# Reshaping an antibody Fv against a Leptospirillum MPN domain protein

The antibody covers a surface built from two helical stretches and the neighbouring loops of an MPN domain-containing protein from Leptospirillum. This patch mixes aromatic and aliphatic side chains with polar and charged ones. All structures and outcomes described here are computed predictions, and none has been checked by experiment.

Target sequence: MGLSGSRLLRTEVRLPETLAREILLHCQSVRPEEGCGLVASDSSGEPVAVLSVTNAFHFPVRYQMETREQFDAMKRLRREGWSLWAIFHSHPHSEPAPSPTDIRLAFYPDCYYLIAGLGTDPPVIRCFTIVDGVVSEASLKRVS

Starting Fv: VH: EVKLQESGPSLVKPSQTLSLTCSVTGDSVLAGKWSWIRQFPGNRLEYMGFVPFLDRTYYNPSLKSRISITRDTSKNQYYLDLNSVTTEDTAVYYCANYDGEYWGQGTTVTVSS VL: DIELTQSPATLSVTPGNSVSISCRASQSLELDPGLNWVFWYQQKSHESPRLLIKYATTLESGIPSRFSGSGSGTDFTLSINSVETEDLAVYFCQQGVQKIKTFGGGTKLEIK

Predicted complex (target, then binder):
């Protein structure tokens, strides 16, 4: 069973406030390194869970999800009947927009890419799509 | 540790489909990104394509209409299908993880009438 | 497409001496400052390639410290200090800037 499918990517997306806070808490806790993880959606396509993972690449300007934790996250997606909604990482200092490395590491054009900008107070989350190297921003609304 | 092993035919006729299997032990085929790479006579290496941990695949544009890479998590294997082969497809075929840390031993495939 | 040119094509060396192998790229392999997407492989006769160096300078686990990598941008070097007879192999550079990677043409190291 594949964990990805063809997803209609939207220009306006909704992210529950509880999940947004979970993303930001994880990313803040690992500064100055980039935090990373996955966001899962249910069968209706709604984001339902944050699956935070350890950054195995300990360099502040890029990330690499730890392989065993990524595998465990994949198993959880299968077990719950979930799909990959987004991949997230943080920019502790740089602009919250995809870097050349972020674009290079974007292997999944059918999900959203969330970038948590930690260089401001309050921190922000921006949402992008990256399809064949072409970056587009989606309007992200944090909802209660 | 992680080990990869290629298997499949050593001789394929022109116009046929070349089908190879990579058996993975020591890790789940779901947990990584898995590649096929070939080496022509004269040592030139060509990166053919890979499948990441999800089912989205990436192919060398020179092969895009002819190549398919798939995997079977229940057998812990992934596969190469190369359609419409010619003698120019004669090479040693390797399976490897995407980052190049683990390679199979390679299997020689000759395309000849 | 990114072309990688290795030189020399063949190199002969007496054990104990040092050698350098050049890899030149048709465009920069430095996507972000300080991160060069260049990888070096060793391939002994009748064996599969073996990863030696990641990101231009980082030695892969288990590789002897006599191997080192340097360079940035478009020009990269693999150095072998005090060559040993077991180093007889073909050496390849590889760019990782693109998802579908490319390799240099290889440099054959022969032992005198």

Residues are numbered sequentially along each chain, not by an antibody scheme. The heavy chain lies mainly over target Phe71, Met74, Phe107 and Tyr108, and the light chain over target Arg62, Pro100, Thr101 and Arg104. Each mutant is built on and compared with the working design, the best one so far.

## Heavy-chain Phe53Leu

One would expect the Phe53Leu mutant to bind just about as tightly as the starting design. Leucine touches the same target residues, Gln70, Met74 and Tyr108, although a backbone hydrogen bond to Tyr108 disappears. An aliphatic side chain apparently serves as well as the ring. Phe53 stays.

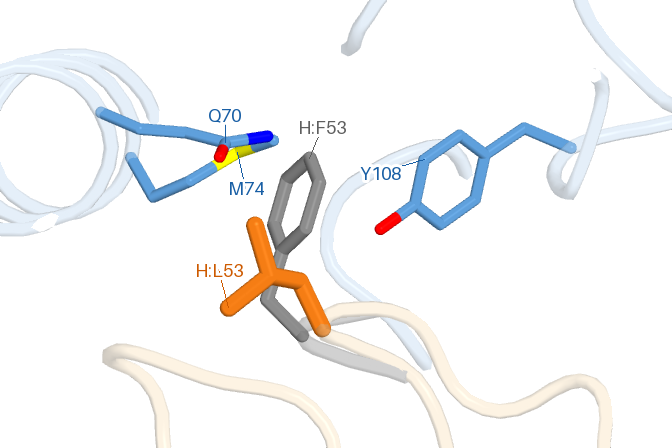
Heavy-chain Phe53Leu beside target Gln70, Met74 and Tyr108, with the old side chain gray, the new one orange and target residues blue. Each close-up shows one of several predicted models, with close polar atoms joined by dashes; the discussion ignores those that don't recur across predictions.

## Light-chain Asp32Gln

It seems from the prediction that Asp32Gln binds far less strongly than the working design. The aspartate, in CDR-L1, hydrogen-bonds to both the side chain and backbone of target Thr101. Glutamine is longer and uncharged and may not reproduce that geometry, though the mutant cannot be placed reliably enough to tell. Asp32 stays.

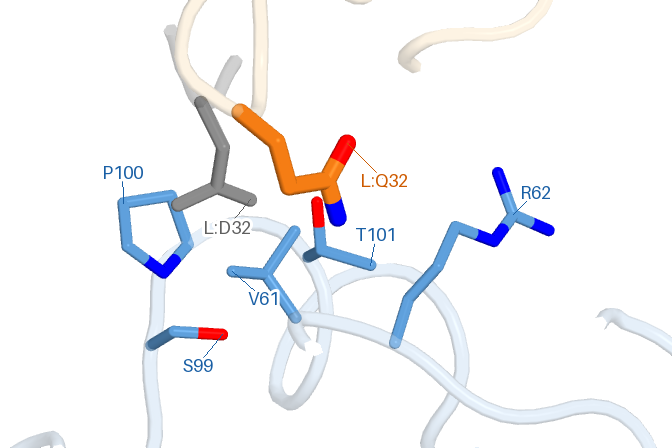
Light-chain Asp32Gln, laid onto the earlier design's pose, near target Ser99, Pro100 and Thr101.

## Light-chain Asp32Val

Here Asp32Val sharply lowers predicted binding and is discarded. Again the binding mode is uncertain. Valine is compact, but its side chain cannot hydrogen-bond to target Thr101. Together, the two substitutions suggest that this site needs both short reach and a hydrogen-bond acceptor.

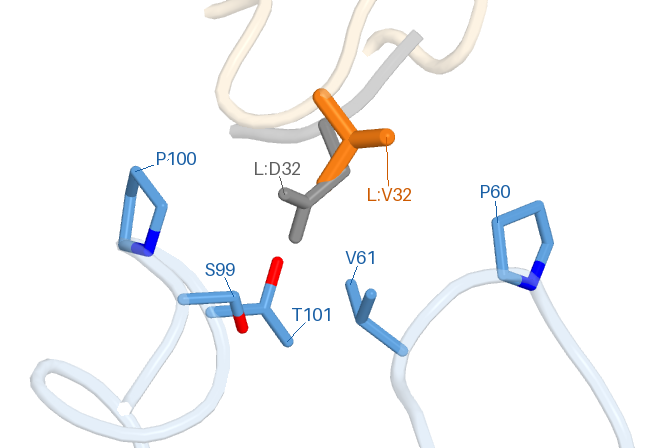
Light-chain Asp32Val near target Ser99, Pro100 and Thr101.

## Heavy-chain Leu30Gln

With Leu30Gln, computed affinity roughly matches that of the working design. Glutamine rests against target Phe71 as leucine does, so this CDR-H1 position appears to tolerate a polar group. Leu30 is retained.

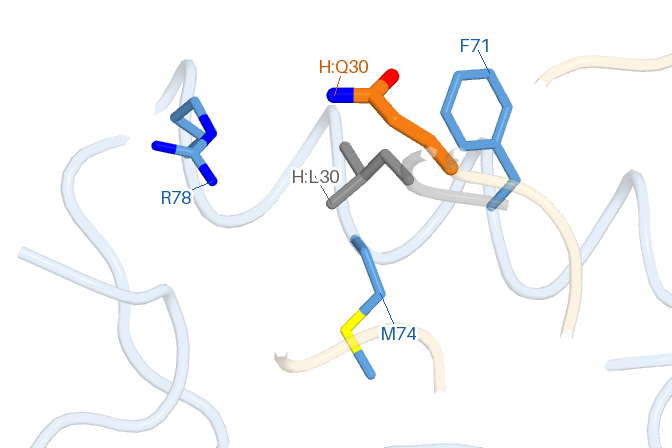
Heavy-chain Leu30Gln beside target Phe71, Met74 and Arg78.

## Light-chain Leu31Asn

The Leu31Asn mutant is likely, by prediction, to bind far less avidly than the working design. Leucine lies against target Pro100 and Arg104, and a small polar amide is probably a poor substitute for that nonpolar contact. No dependable pose emerges to confirm this. Leu31 stays.

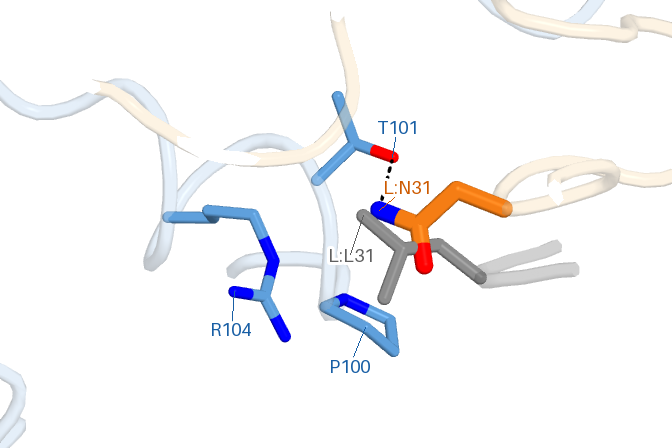
Light-chain Leu31Asn near target Pro100, Thr101 and Arg104.

## Heavy-chain Pro52Leu

Provided Pro52Leu is present, the binder's hold on the target is predicted to tighten. Proline in CDR-H2 touches only target Tyr108, whereas leucine reaches Phe107 too, plausibly covering the aromatic pair more fully. Elsewhere, light-chain Asp32 gains contact with target Pro100, and heavy-chain Phe53 loses target Gln70. This mutant becomes the working design.

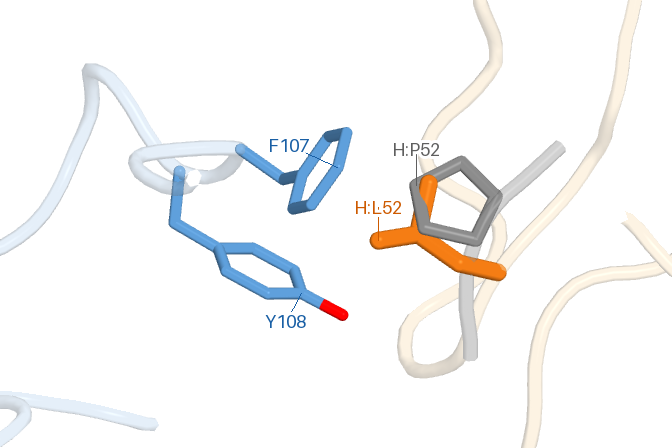
Heavy-chain Pro52Leu beside target Phe107 and Tyr108.

## Heavy-chain Ser28Ala

One would expect Ser28Ala to bind about as tightly as the working design. Both small side chains touch target Phe71, suggesting that the hydroxyl adds little. Heavy-chain Leu30 picks up target Lys75 without evident benefit. Ser28 stays.

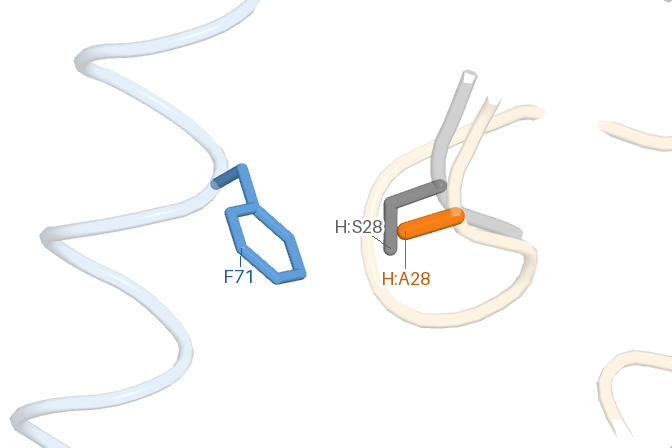
Heavy-chain Ser28Ala beside target Phe71.

## Light-chain Tyr55Asp

It seems that Tyr55Asp, as modelled, binds about as strongly as the working design. In CDR-L2, a hydrogen bond to target Arg62 becomes a salt bridge. Light-chain Trp37 gains contact with that arginine, and target Pro100 exchanges light-chain Asp32 for Leu31. The cost of stripping water from the charges may offset their attraction. Tyr55 stays.

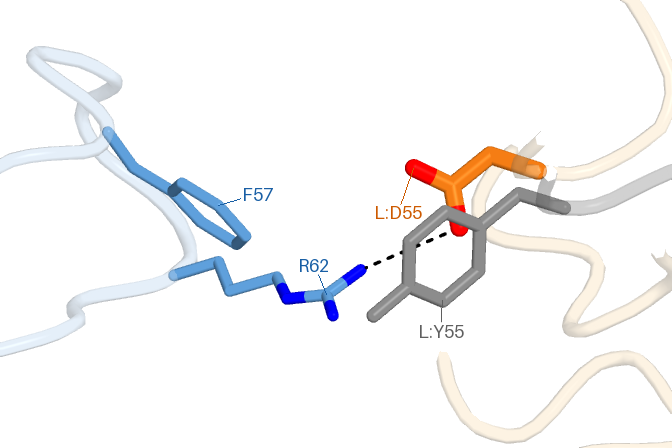
Light-chain Tyr55Asp beside target Phe57 and Arg62.

## Heavy-chain Asp55Tyr/light-chain Leu31Val

Here Asp55Tyr/Leu31Val lowers predicted binding, and neither change is kept. Heavy-chain position 55 has no lasting target contact with either side chain. At light-chain position 31, leucine touches target Arg104, while the shorter valine touches Pro100 instead. Losing the leucine may be the cost, as with asparagine, but the pair cannot be separated.

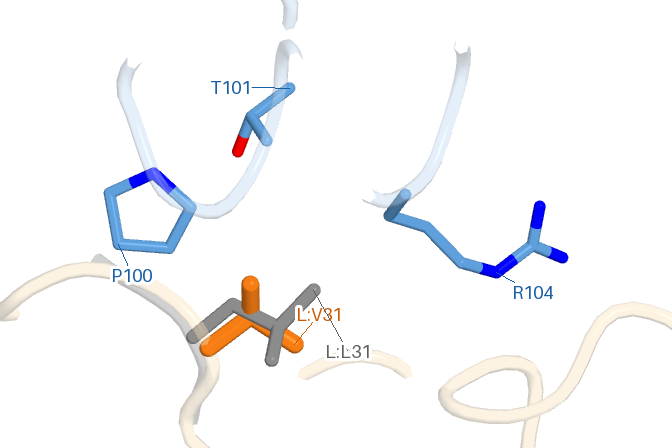
Light-chain Leu31Val near target Pro100, Thr101 and Arg104.

## Light-chain Thr58Glu/Gly96Ala

With Thr58Glu/Gly96Ala, predicted affinity is about level with the working design. Threonine only grazes target Phe59, whereas glutamate forms a salt bridge with target Arg62. In CDR-L3, alanine keeps glycine's backbone hydrogen bond to target Arg104. A charge pair with Arg62 again comes without a net gain, and both changes are dropped.

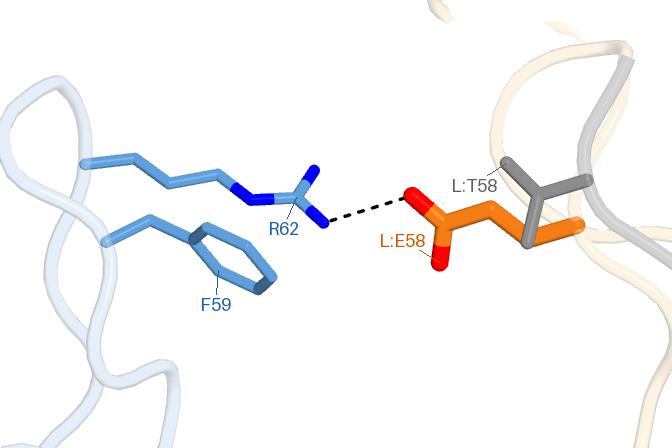
Light-chain Thr58Glu beside target Phe59 and Arg62.

## Heavy-chain Leu30Phe/Phe53Tyr

The Leu30Phe/Phe53Tyr mutant is likely to bind more avidly than the working design, according to the prediction. Phe30 keeps leucine's contacts with target Phe71, Met74 and Arg78 and adds Lys75. Tyr53 still touches target Met74, and lies against Tyr108 in place of a backbone hydrogen bond to it. Broader aromatic coverage may explain the gain, though neither change can be credited alone. Both enter the working design.

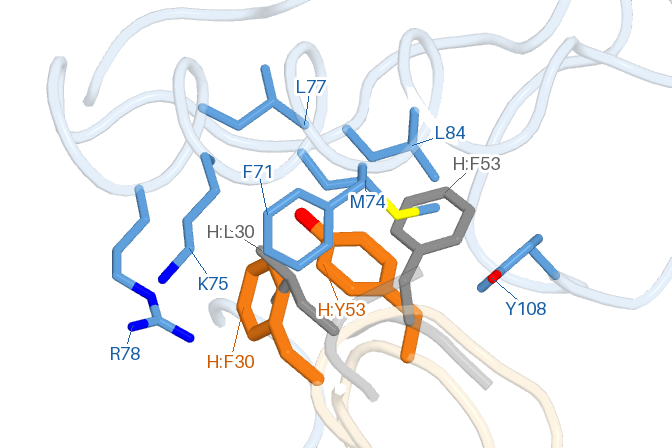
Heavy-chain Leu30Phe/Phe53Tyr among target Phe71, Met74, Lys75, Arg78 and Tyr108.

## Heavy-chain Gly32Glu

Provided Gly32Glu is present, the binder's computed hold on the target tightens. Glycine makes no persistent contact, but glutamate lies against target Gln70 and Tyr108 and hydrogen-bonds to both, apparently filling unused space with a suitable acceptor.

Its heavy-chain neighbours adjust. Tyr53 gains target Gln70 and Phe71, Phe30 trades target Met74 and Lys75 for Arg68, and Ser28 leaves target Phe71. Glu32 joins the working design.

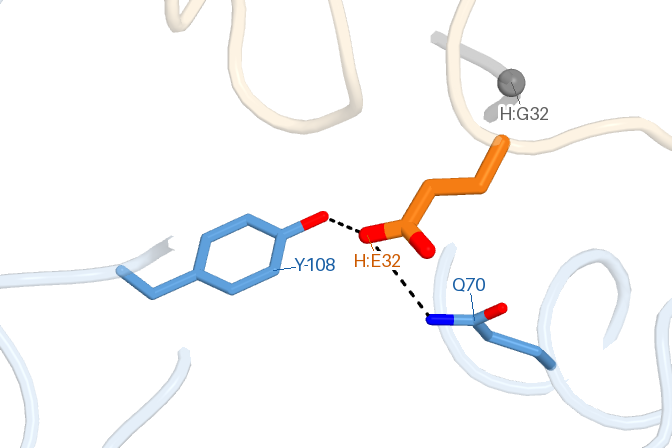
Heavy-chain Gly32Glu beside target Gln70 and Tyr108.

## Heavy-chain Phe50Gly/light-chain Leu35Tyr

One would expect Phe50Gly/Leu35Tyr to bind more weakly than the working design. Glycine gives up the ring's contact with target Phe107, while tyrosine simply touches target Pro60 as leucine does. Heavy-chain Tyr58 and light-chain Lys99 also lose hydrogen bonds to the target backbone, at Phe107 and Arg104 respectively. The missing ring is the likelier cause, though it is not tested alone. Neither change is kept.

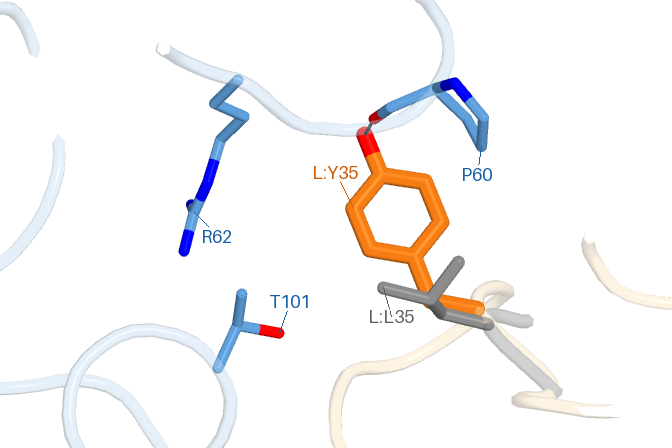
Light-chain Leu35Tyr near target Pro60, Arg62 and Thr101.

## Light-chain Trp37Asp

It seems that Trp37Asp binds far less strongly than the working design in the model. Tryptophan spans target Thr101, Arg104 and Leu105, and aspartate trades all this for a salt bridge with target Arg62.

Light-chain Asp32 also pairs with Arg62, and heavy-chain Asp99 bonds to target Gln64. However, heavy-chain Glu32 loses its bond to target Gln70, and light-chain contacts with target Pro60 and Pro100 vanish. The new polar links evidently cannot replace the broad indole surface. Trp37 stays.

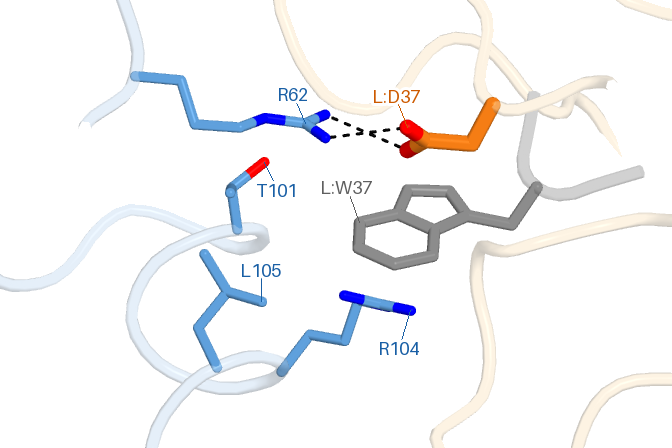
Light-chain Trp37Asp near target Arg62, Thr101, Arg104 and Leu105.

## Heavy-chain Tyr53Trp/light-chain Trp37Asp

Here Tyr53Trp/Trp37Asp greatly lowers predicted binding and is set aside. Heavy-chain Trp53 keeps target Gln70, Phe71 and Met74 but loses Tyr108. Light-chain Asp37 again turns to target Arg62, and heavy-chain Tyr98 loses its hydrogen bond to target Arg104. Trp37Asp is already costly alone, so Trp53's own effect is unclear, beyond offering no rescue.

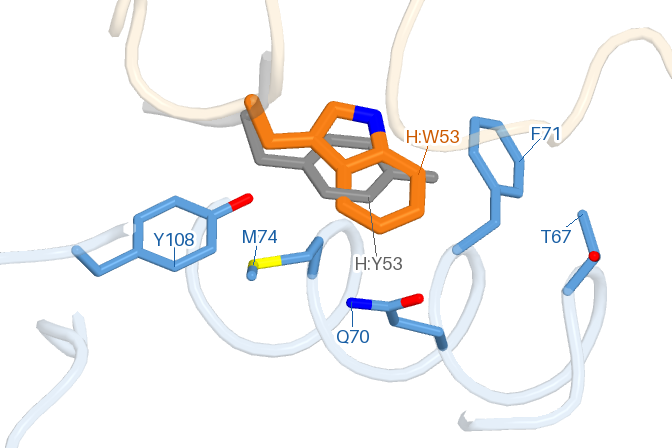
Heavy-chain Tyr53Trp beside target Gln70, Phe71, Met74 and Tyr108.

## The final design and what the target wants

The best design carries heavy-chain Leu30Phe/Gly32Glu/Pro52Leu/Phe53Tyr with the original light chain. It is predicted to bind far more strongly than the starting Fv, with a confidently modelled interface.

Final Fv: VH: EVKLQESGPSLVKPSQTLSLTCSVTGDSVFAEKWSWIRQFPGNRLEYMGFVLYLDRTYYNPSLKSRISITRDTSKNQYYLDLNSVTTEDTAVYYCANYDGEYWGQGTTVTVSS VL: DIELTQSPATLSVTPGNSVSISCRASQSLELDPGLNWVFWYQQKSHESPRLLIKYATTLESGIPSRFSGSGSGTDFTLSINSVETEDLAVYFCQQGVQKIKTFGGGTKLEIK

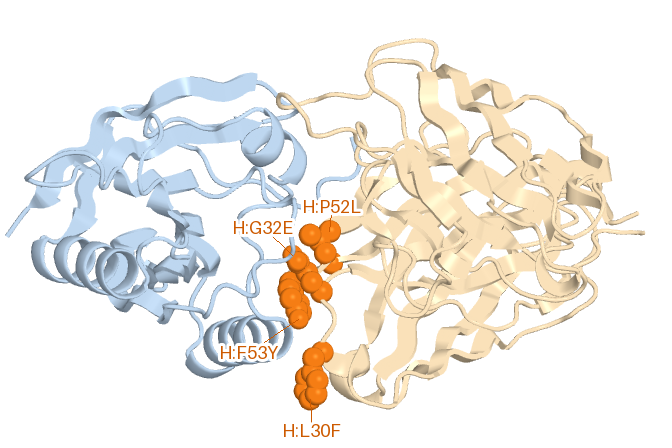
The whole final complex, with the target pale blue, the binder pale orange and side chains that differ from the start as orange spheres.

On the heavy chain, the predictions favor nonpolar coverage of target Phe107 and Tyr108, with leucine at position 52 and probably a ring at 50. They also favor the aromatic pair Phe30 and Tyr53 against the helix bearing target Phe71 and Met74, and glutamate at 32 to hydrogen-bond with target Gln70 and Tyr108.

On the light chain, they favor keeping leucine at 31 beside target Arg104, aspartate at 32 for target Thr101, and tryptophan at 37 across target Thr101, Arg104 and Leu105. Arg104 also holds hydrogen bonds from heavy-chain Tyr98 and the CDR-L3 backbone in the final model.

The changes to avoid are those that disturb these three CDR-L1 residues or trade broad contact for a charge pair. None of the mutants that add a salt bridge to target Arg62 improves predicted binding.